# Antibody Fv variants against UPF0102 protein DMG59_12490

Target, UPF0102 protein DMG59_12490 from Acidobacteriota: MIGTIADWLRHARRRRTWSADLATGRRGEDLAHRFLRRRGFTIVARNYRLAAGDAEADLIAWDGEDLVFVEVKTRQSSEYGPPERAISDEKRAHLLRVAREYTRKTGTPWERIRFDIVSVVLTQPPELKLIRNALRLKSSYGR

Starting Fv, with heavy and light chains each numbered sequentially: VH: QVQLVQSGAEVKKPGASVKVSCKAFGYTFTNFGIHWVRQAPGQGLEWVGWIFPPFNKLNYAQKFQGRVTMTRDTSISTAYMELSRLRSDDTAVYYCARSETGRGRLTIWGQGTMVTVSS VL: DIQMTQSPSSVSASVGDRVTIACRASESDDEEVNWYQQRPGKAPQLLIYATSTLQSGVPSRFSGSGSGTDFTLTINSLQPEDFATYYCQQKYKGRYTFGGGTKLEIK

In silico complex, binder last:
């Protein structure tokens, strides 16, 4: 068990960063929830996790006819960076697994799904932006 | 052949109700949303509302809240729009249209149903 | 519900002309716009969705652009079959609105 102590230390460090990031993320998620509701979305789940526990979606919502899986990206106003980066292949795989399970469970046709990002910058007042179709599906053009 | 076939023309008096049907052919009815759009003579298109048949999920234009009811019967692949307390300015052709995957992309339209409201 | 204002309400043009039709939303939430063509006596047909994506089978002489509250449909080199009425459409807060229409007539 060569990595046991090292893994624990990385986990503990992630937990501390996670706690600060969790507070920022929860504020961002609350803001994103209200923002989407004001835009006519119907939120049906927050922090939806698969039973295996290894993948989750921050928000799941109906946007008219579309079932949308939303990633909330929250930044402090003092942080600079390029536009929201593309979702990694690993994160894409996770979101796809969540979407497949959720649509199977609810009987929602796969053609109805969309993946969006809500970008939250914690300025005064907070700045929010909806980035539609932020996840490019490899099969979306090929059927 | 994918198509939507609507019920026939209706003549109504003010204060009455009308129920227009829209029967789907050639596709799985529960995979797509149905929108209702009207057009008064010589006028533009006006969105009335939308229903998603598998879940009876819907939304109406604010103008029609309280007067319109959209329903469906999935066993016969048919959507319905009922408009109550009719006025003369409800005279229009009423279309049903199938949306593709999202965003109100209306690619398949019914033939339209003329509803005339006159005293 | 938002208002979608199209301009002009009508335009006269000749075959071969370039025409631009504008659509302005009264409010913005960064939504996309769809464009429809309606020939006399017919149901509308989807032309452009997601602001700039051509529906399958639509000729490349049609194009769309815009963002925020301001959107345009451009027809390069008009053809006889393009004389019709054009509508923009946008979703706002879970409800849809069409523009008032732009009638394109032969000069």
């Amino acid at each position: 068990m060569i990595g046991t102590i090292a893994d624990w230390l990385r986990h503990a460090r992630r937990r501390r960063t996670w706690s600060a990031d969790l507070a920022t993320g929860r504020r961002g998620e609350d803001l994103a929830h209200r923002f989407l509701r004001r835009r006519g979305f119907t939120i049906v789940a927050r922090n939806y996790r698969l039973a295996a526990g290894d993948a989750e979606a921050d928000l799941i919502a109906w946007d008219g006819e579309d079932l949308v899986f939303v990633e909330v990206k929250t930044r402090q106003s003092s942080e600079y960076g390029p536009p929201e980066r593309a979702i990694s292949d690993e994160k894409r795989a996770h979101l796809l697994r969540v979407a497949r399970e959720y649509t199977r469970k609810t009987g929602t046709p796969w053609e109805r799904i969309r993946f969006d990002i809500v970008s939250v910058v914690l300025t005064q007042p907070p700045e929010l932006k909806l980035i539609r179709n932020a996840l490019r599906l490899k099969s979306s053009y090929g059927r | 052949q994918v198509q939507l076939v609507q019920s026939g023309a209706e003549v109504k008096k003010p204060g009455a109700s009308v129920k227009v049907s829209c029967k789907a052919f050639g596709y799985t009815f529960t995979n797509f949303g149905i929108h209702w759009v009207r057009q008064a003579p010589g006028q533009g298109l006006e969105w009335v509302g939308w229903i998603f048949p598998p879940f009876n999920k819907l939304n109406y234009a604010q103008k029609f809240q309280g007067r319109v009811t959209m329903t469906r019967d999935t066993s016969i692949s048919t959507a319905y729009m009922e408009l109550s307390r009719l006025r003369s300015d409800d005279t229009a052709v009423y279309y049903c249209a199938r949306s593709e995957t999202g965003r109100g992309r209306l690619t398949i339209w019914g033939q339209g149903t003329m509803v005339t409201v006159s005293s | 519900d938002i208002q979608m204002t199209q301009s002009p309400s009508s335009v006269s043009a000749s075959v071969g002309d370039r025409v631009t039709i504008a659509c302005r939303a009264s409010e913005s939430d960064d939504e996309e716009v769809n464009w429809y063509q309606q020939r006399p006596g017919k149901a509308p047909q989807l032309l452009i969705y997601a602001t700039s994506t051509l529906q399958s089978g639509v000729p490349s002489r049609f194009s769309g652009s815009g963002s925020g509250t301001d959107f345009t449909l451009t027809i390069n080199s008009l053809q006889p079959e393009d004389f019709a009425t054009y509508y923009c459409q946008q979703k706002y807060k879970g409800r849809y609105t069409f523009g008032g229409g732009t009638k394109l007539e032969i000069k």

All structures and binding outcomes here were computed, not measured.

## 1. Heavy G102->K

In our computational screen, heavy G102->K in CDR-H3 was predicted to weaken binding. The change put a long, positive side chain on a flexible backbone position. Neither this candidate nor the starting baseline had a reliable pose, so contacts could not explain the loss.

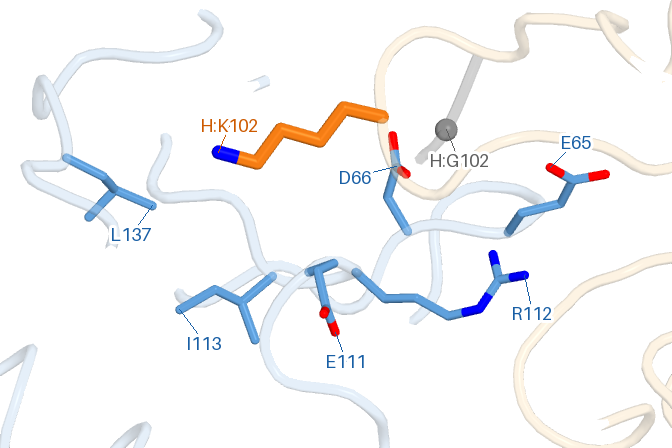
Heavy G102->K near target E65, D66 and R112, with the old residue gray, the new one orange and target residues blue. Dashes in these pictures mark polar contacts in a single prediction; the description keeps to bonds found in a majority of the models.

## 2. Heavy G102->R

Predicted affinity decreased from the baseline following heavy G102->R. The pose stayed uncertain, but two losses with basic residues suggested that this position disfavored positive charge or added bulk.

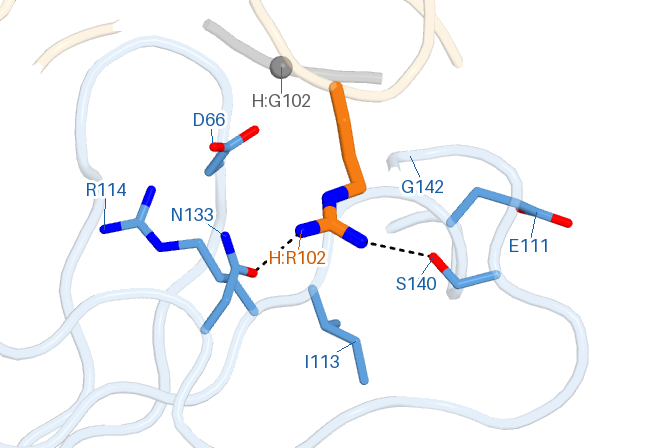
Heavy G102->R with target D66, E111 and R114.

## 3. Heavy H35->R

When heavy H35->R was introduced into CDR-H1, modelled binding weakened. A compact ring gave way to a longer, charged side chain, with no dependable pose to show why that hurt.

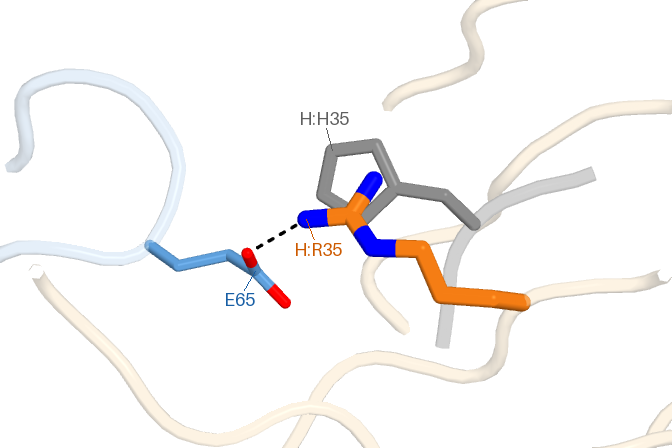
Heavy H35->R beside target E65.

## 4. Light G94->R and Y96->A

The candidate with light G94->R and Y96->A was predicted to bind worse. Its contacts were unresolved. CDR-L3 lost both a flexible glycine and an aromatic ring, and either could have been responsible.

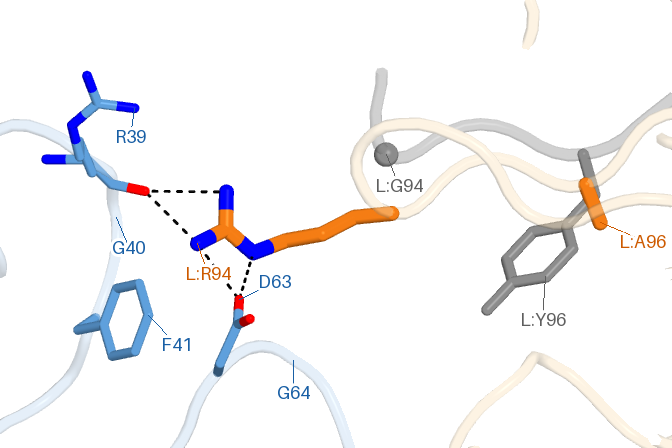
Light G94->R and Y96->A near target R39, D63 and G64, with the old binder laid onto the new pose.

## 5. Heavy G102->Y and light D30->W

Against the baseline, heavy G102->Y with light D30->W lowered predicted affinity. Adding large aromatics to CDR-H3 and CDR-L1 produced no settled pose, and the pairing hid each change's separate effect.

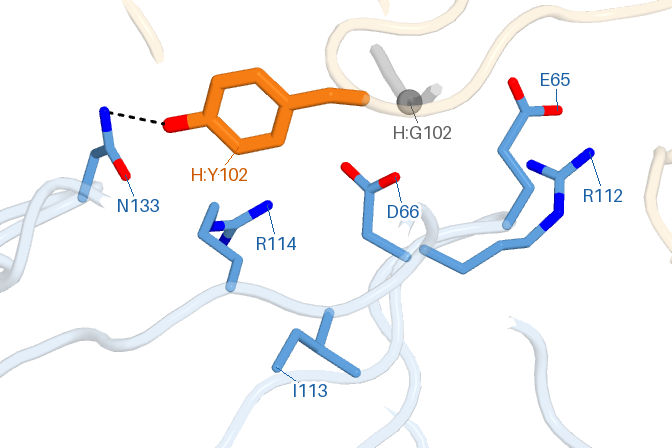
Heavy G102->Y among target D66, R112 and N133.

## 6. Heavy G33->R

On a quick computational pass, heavy G33->R seemed to hurt binding. Arginine may have been too large for this CDR-H1 position, though the pose was too uncertain to confirm crowding.

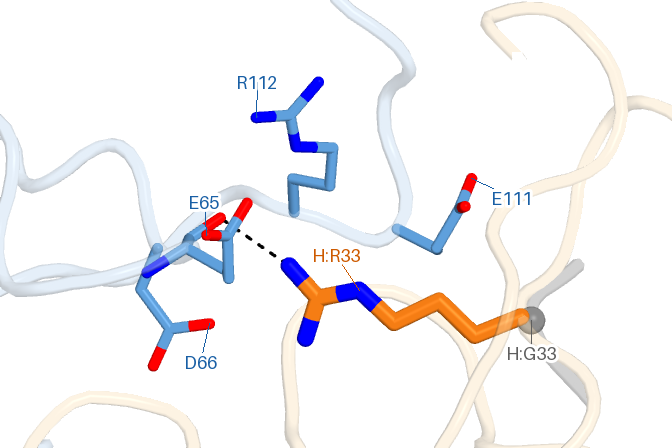
Heavy G33->R near target E65 and R112, with the old binder superimposed on the new pose.

## 7. Light E31->S

Our screen predicted weaker binding for light E31->S. No contacts could be assigned, but CDR-L1 may have needed the glutamate's negative charge or its reach.

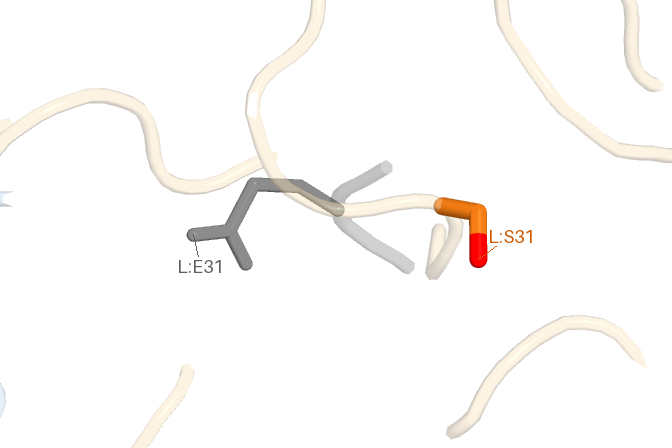
Light E31->S, with the old binder laid onto the new pose and no target residue near enough to draw.

## 8. Light D30->T

Computed affinity fell below the baseline after light D30->T. The binder's placement remained unreliable, although a loss at this neighboring acid also hinted that CDR-L1 benefited from negative charge.

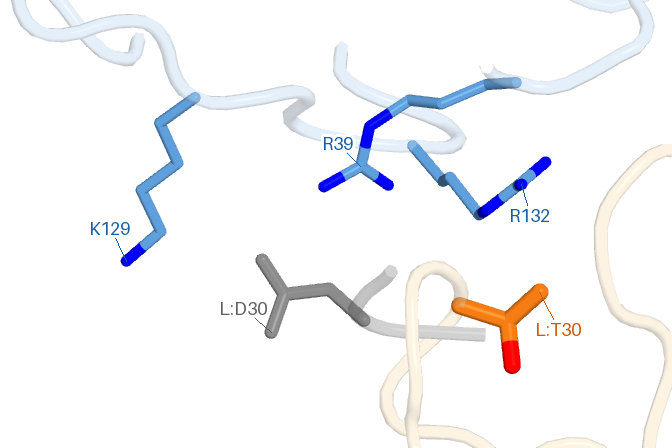
Light D30->T with target R39, K129 and R132.

## 9. Heavy G33->L

When heavy G33->L entered the baseline, predicted binding weakened, again without a trustworthy pose. Leucine is uncharged, so bulk was a plausible problem shared with arginine at this position.

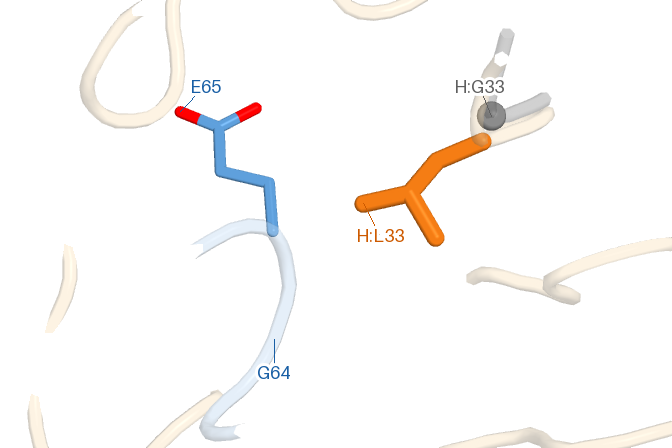
Heavy G33->L near target G64 and E65, with the old binder overlaid on the new pose.

## 10. Heavy G33->S

The heavy G33->S candidate was predicted to bind far better. Where the glycine version had no reliable placement, this one adopted a defined pose, with the serine resting against target E65.

Serine probably fitted where arginine and leucine could not, while offering the target's carboxylate a hydroxyl that glycine lacked. It may also have steadied the loop. This candidate replaced the starting design as the baseline.

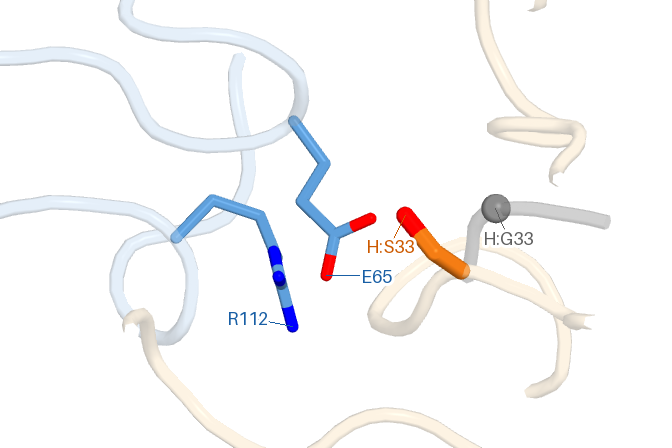
Heavy G33->S beside target E65 and R112.

## 11. Heavy R103->L

Relative to the new baseline, heavy R103->L kept predicted affinity about level. This CDR-H3 arginine had touched target N133 and hydrogen-bonded through its backbone to target D66. Leucine lay against target R132 instead.

Nearby, heavy T101 gained a hydrogen bond to the backbone of target E111 and contact with target R112. Gains and losses apparently balanced, and the change was not kept.

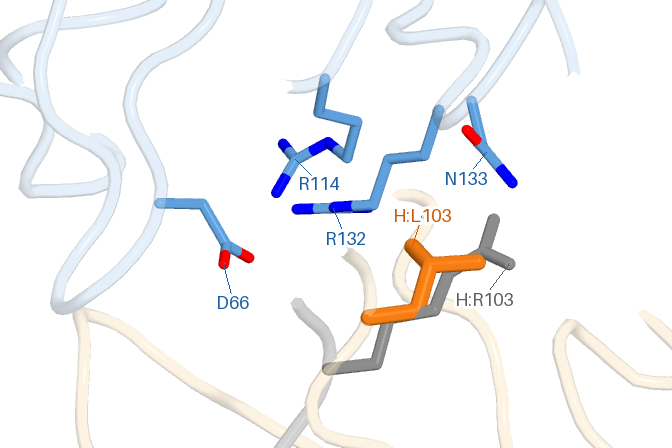
Heavy R103->L with target D66, R132 and N133.

## 12. Heavy K57->S and light E31->Q

In a quick prediction, heavy K57->S with light E31->Q seemed to hurt binding severely. In the baseline, heavy K57 in CDR-H2 had leaned on target W62, while light E31 had no consistent partner. The candidate no longer had a reliable pose.

Shortening the lysine could have cost packing, and neutralizing the glutamate could have reduced longer-range attraction. Their effects could not be separated, and both changes were dropped.

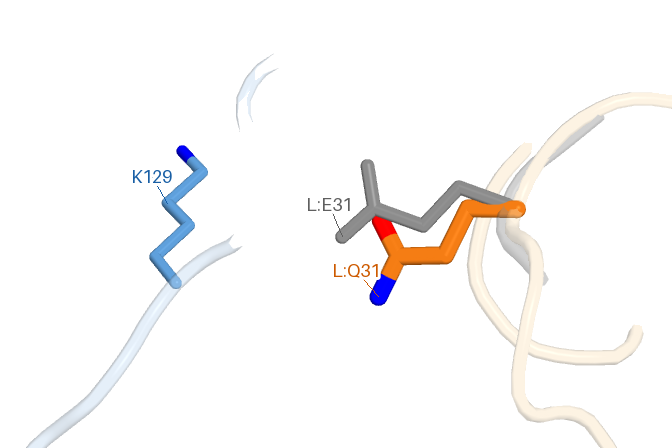
Light E31->Q near target K129, with the candidate laid onto the earlier design's pose.

## 13. Heavy R103->Y

In the screen, heavy R103->Y was predicted to strengthen binding. Tyrosine preserved the packing against target N133 and added a hydrogen bond to it, while the backbone bond to target D66 disappeared.

Other CDR-H3 contacts shifted too. Heavy S99 and T101 gained hydrogen bonds to target R112, as the backbone of heavy E100 lost one. Heavy T101 also traded packing on target E111 for a bond to that residue's backbone.

Tyrosine's rigid ring and polar tip may have positioned the loop better than flexible arginine or nonpolar leucine. The change joined the baseline.

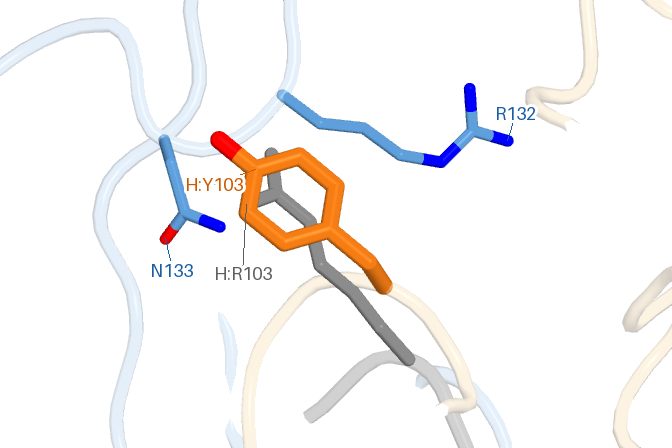
Heavy R103->Y beside target R132 and N133.

## 14. Heavy F52->L and P54->V

Predicted affinity rose above the baseline following heavy F52->L and P54->V in CDR-H2. Phenylalanine had contacted target W62, P109 and R112, whereas leucine reached only W62 and R112. Valine touched target P109, as proline had. Heavy S99 lost its hydrogen bonds to target R112.

These contacts did not explain the gain. A better hydrophobic fit or a less constrained backbone was possible, but neither change was tested alone. Both were carried forward.

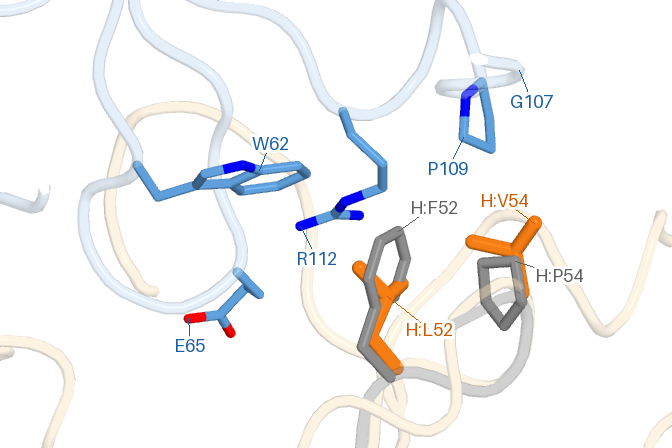
Heavy F52->L and P54->V with target W62, P109 and R112.

## 15. Heavy K57->Y

When heavy K57->Y was introduced, modelled binding was essentially unchanged. Both residues lay against target W62, suggesting that lysine's hydrocarbon stem and tyrosine's ring served similarly and that the charge was dispensable. The baseline kept lysine.

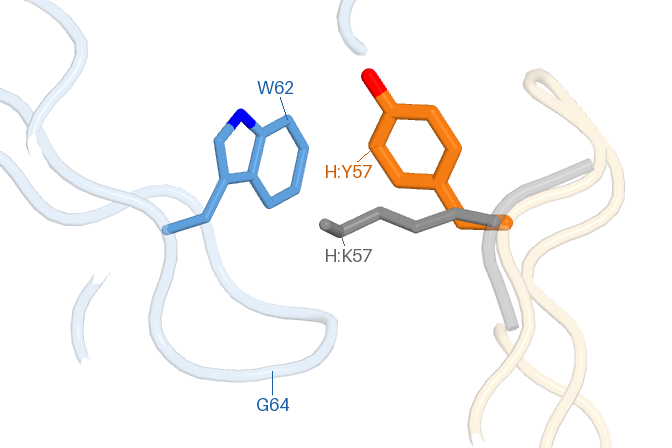
Heavy K57->Y next to target W62 and G64.

## The best design and what the target favored

The best design was candidate 14, which carried heavy G33->S, F52->L, P54->V and R103->Y. It had a confidently modelled interface and was predicted to bind far better than the start.

Final sequence: VH: QVQLVQSGAEVKKPGASVKVSCKAFGYTFTNFSIHWVRQAPGQGLEWVGWILPVFNKLNYAQKFQGRVTMTRDTSISTAYMELSRLRSDDTAVYYCARSETGYGRLTIWGQGTMVTVSS VL: DIQMTQSPSSVSASVGDRVTIACRASESDDEEVNWYQQRPGKAPQLLIYATSTLQSGVPSRFSGSGSGTDFTLTINSLQPEDFATYYCQQKYKGRYTFGGGTKLEIK

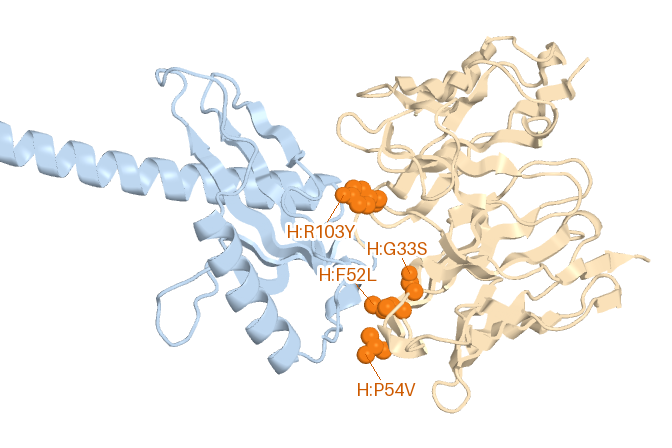
The whole final complex, with the target pale blue, the binder pale orange and side chains differing from the start as orange spheres.

Above all, the predictions favored a small polar residue at heavy 33, within a cluster surrounding target E65. Heavy S33, H35 and S99 and light Y96 hydrogen-bonded to that glutamate, heavy W50 packed against it, and light K91 formed salt bridges with target D63, E65 and D66.

The target's W62 and P109 patch suited nonpolar surfaces, supplied by heavy L52, V54 and F55 and by lysine or tyrosine at heavy 57. In CDR-H3, the models favored hydrogen bonding: heavy T101 to target E111 and R112, the backbone of heavy G102 to target D66 and N133, and heavy Y103, which in the final model lay against target N133, to target R136. Acidic light D30 paired with target R39 and K129, and light E31 with target R132.

The predictions argued against bulky residues at heavy 33 or 102, arginine at heavy 35, and removing the charge of light D30 or E31. Trimming heavy K57 or light Y96 also looked risky, though each was tried only alongside another change.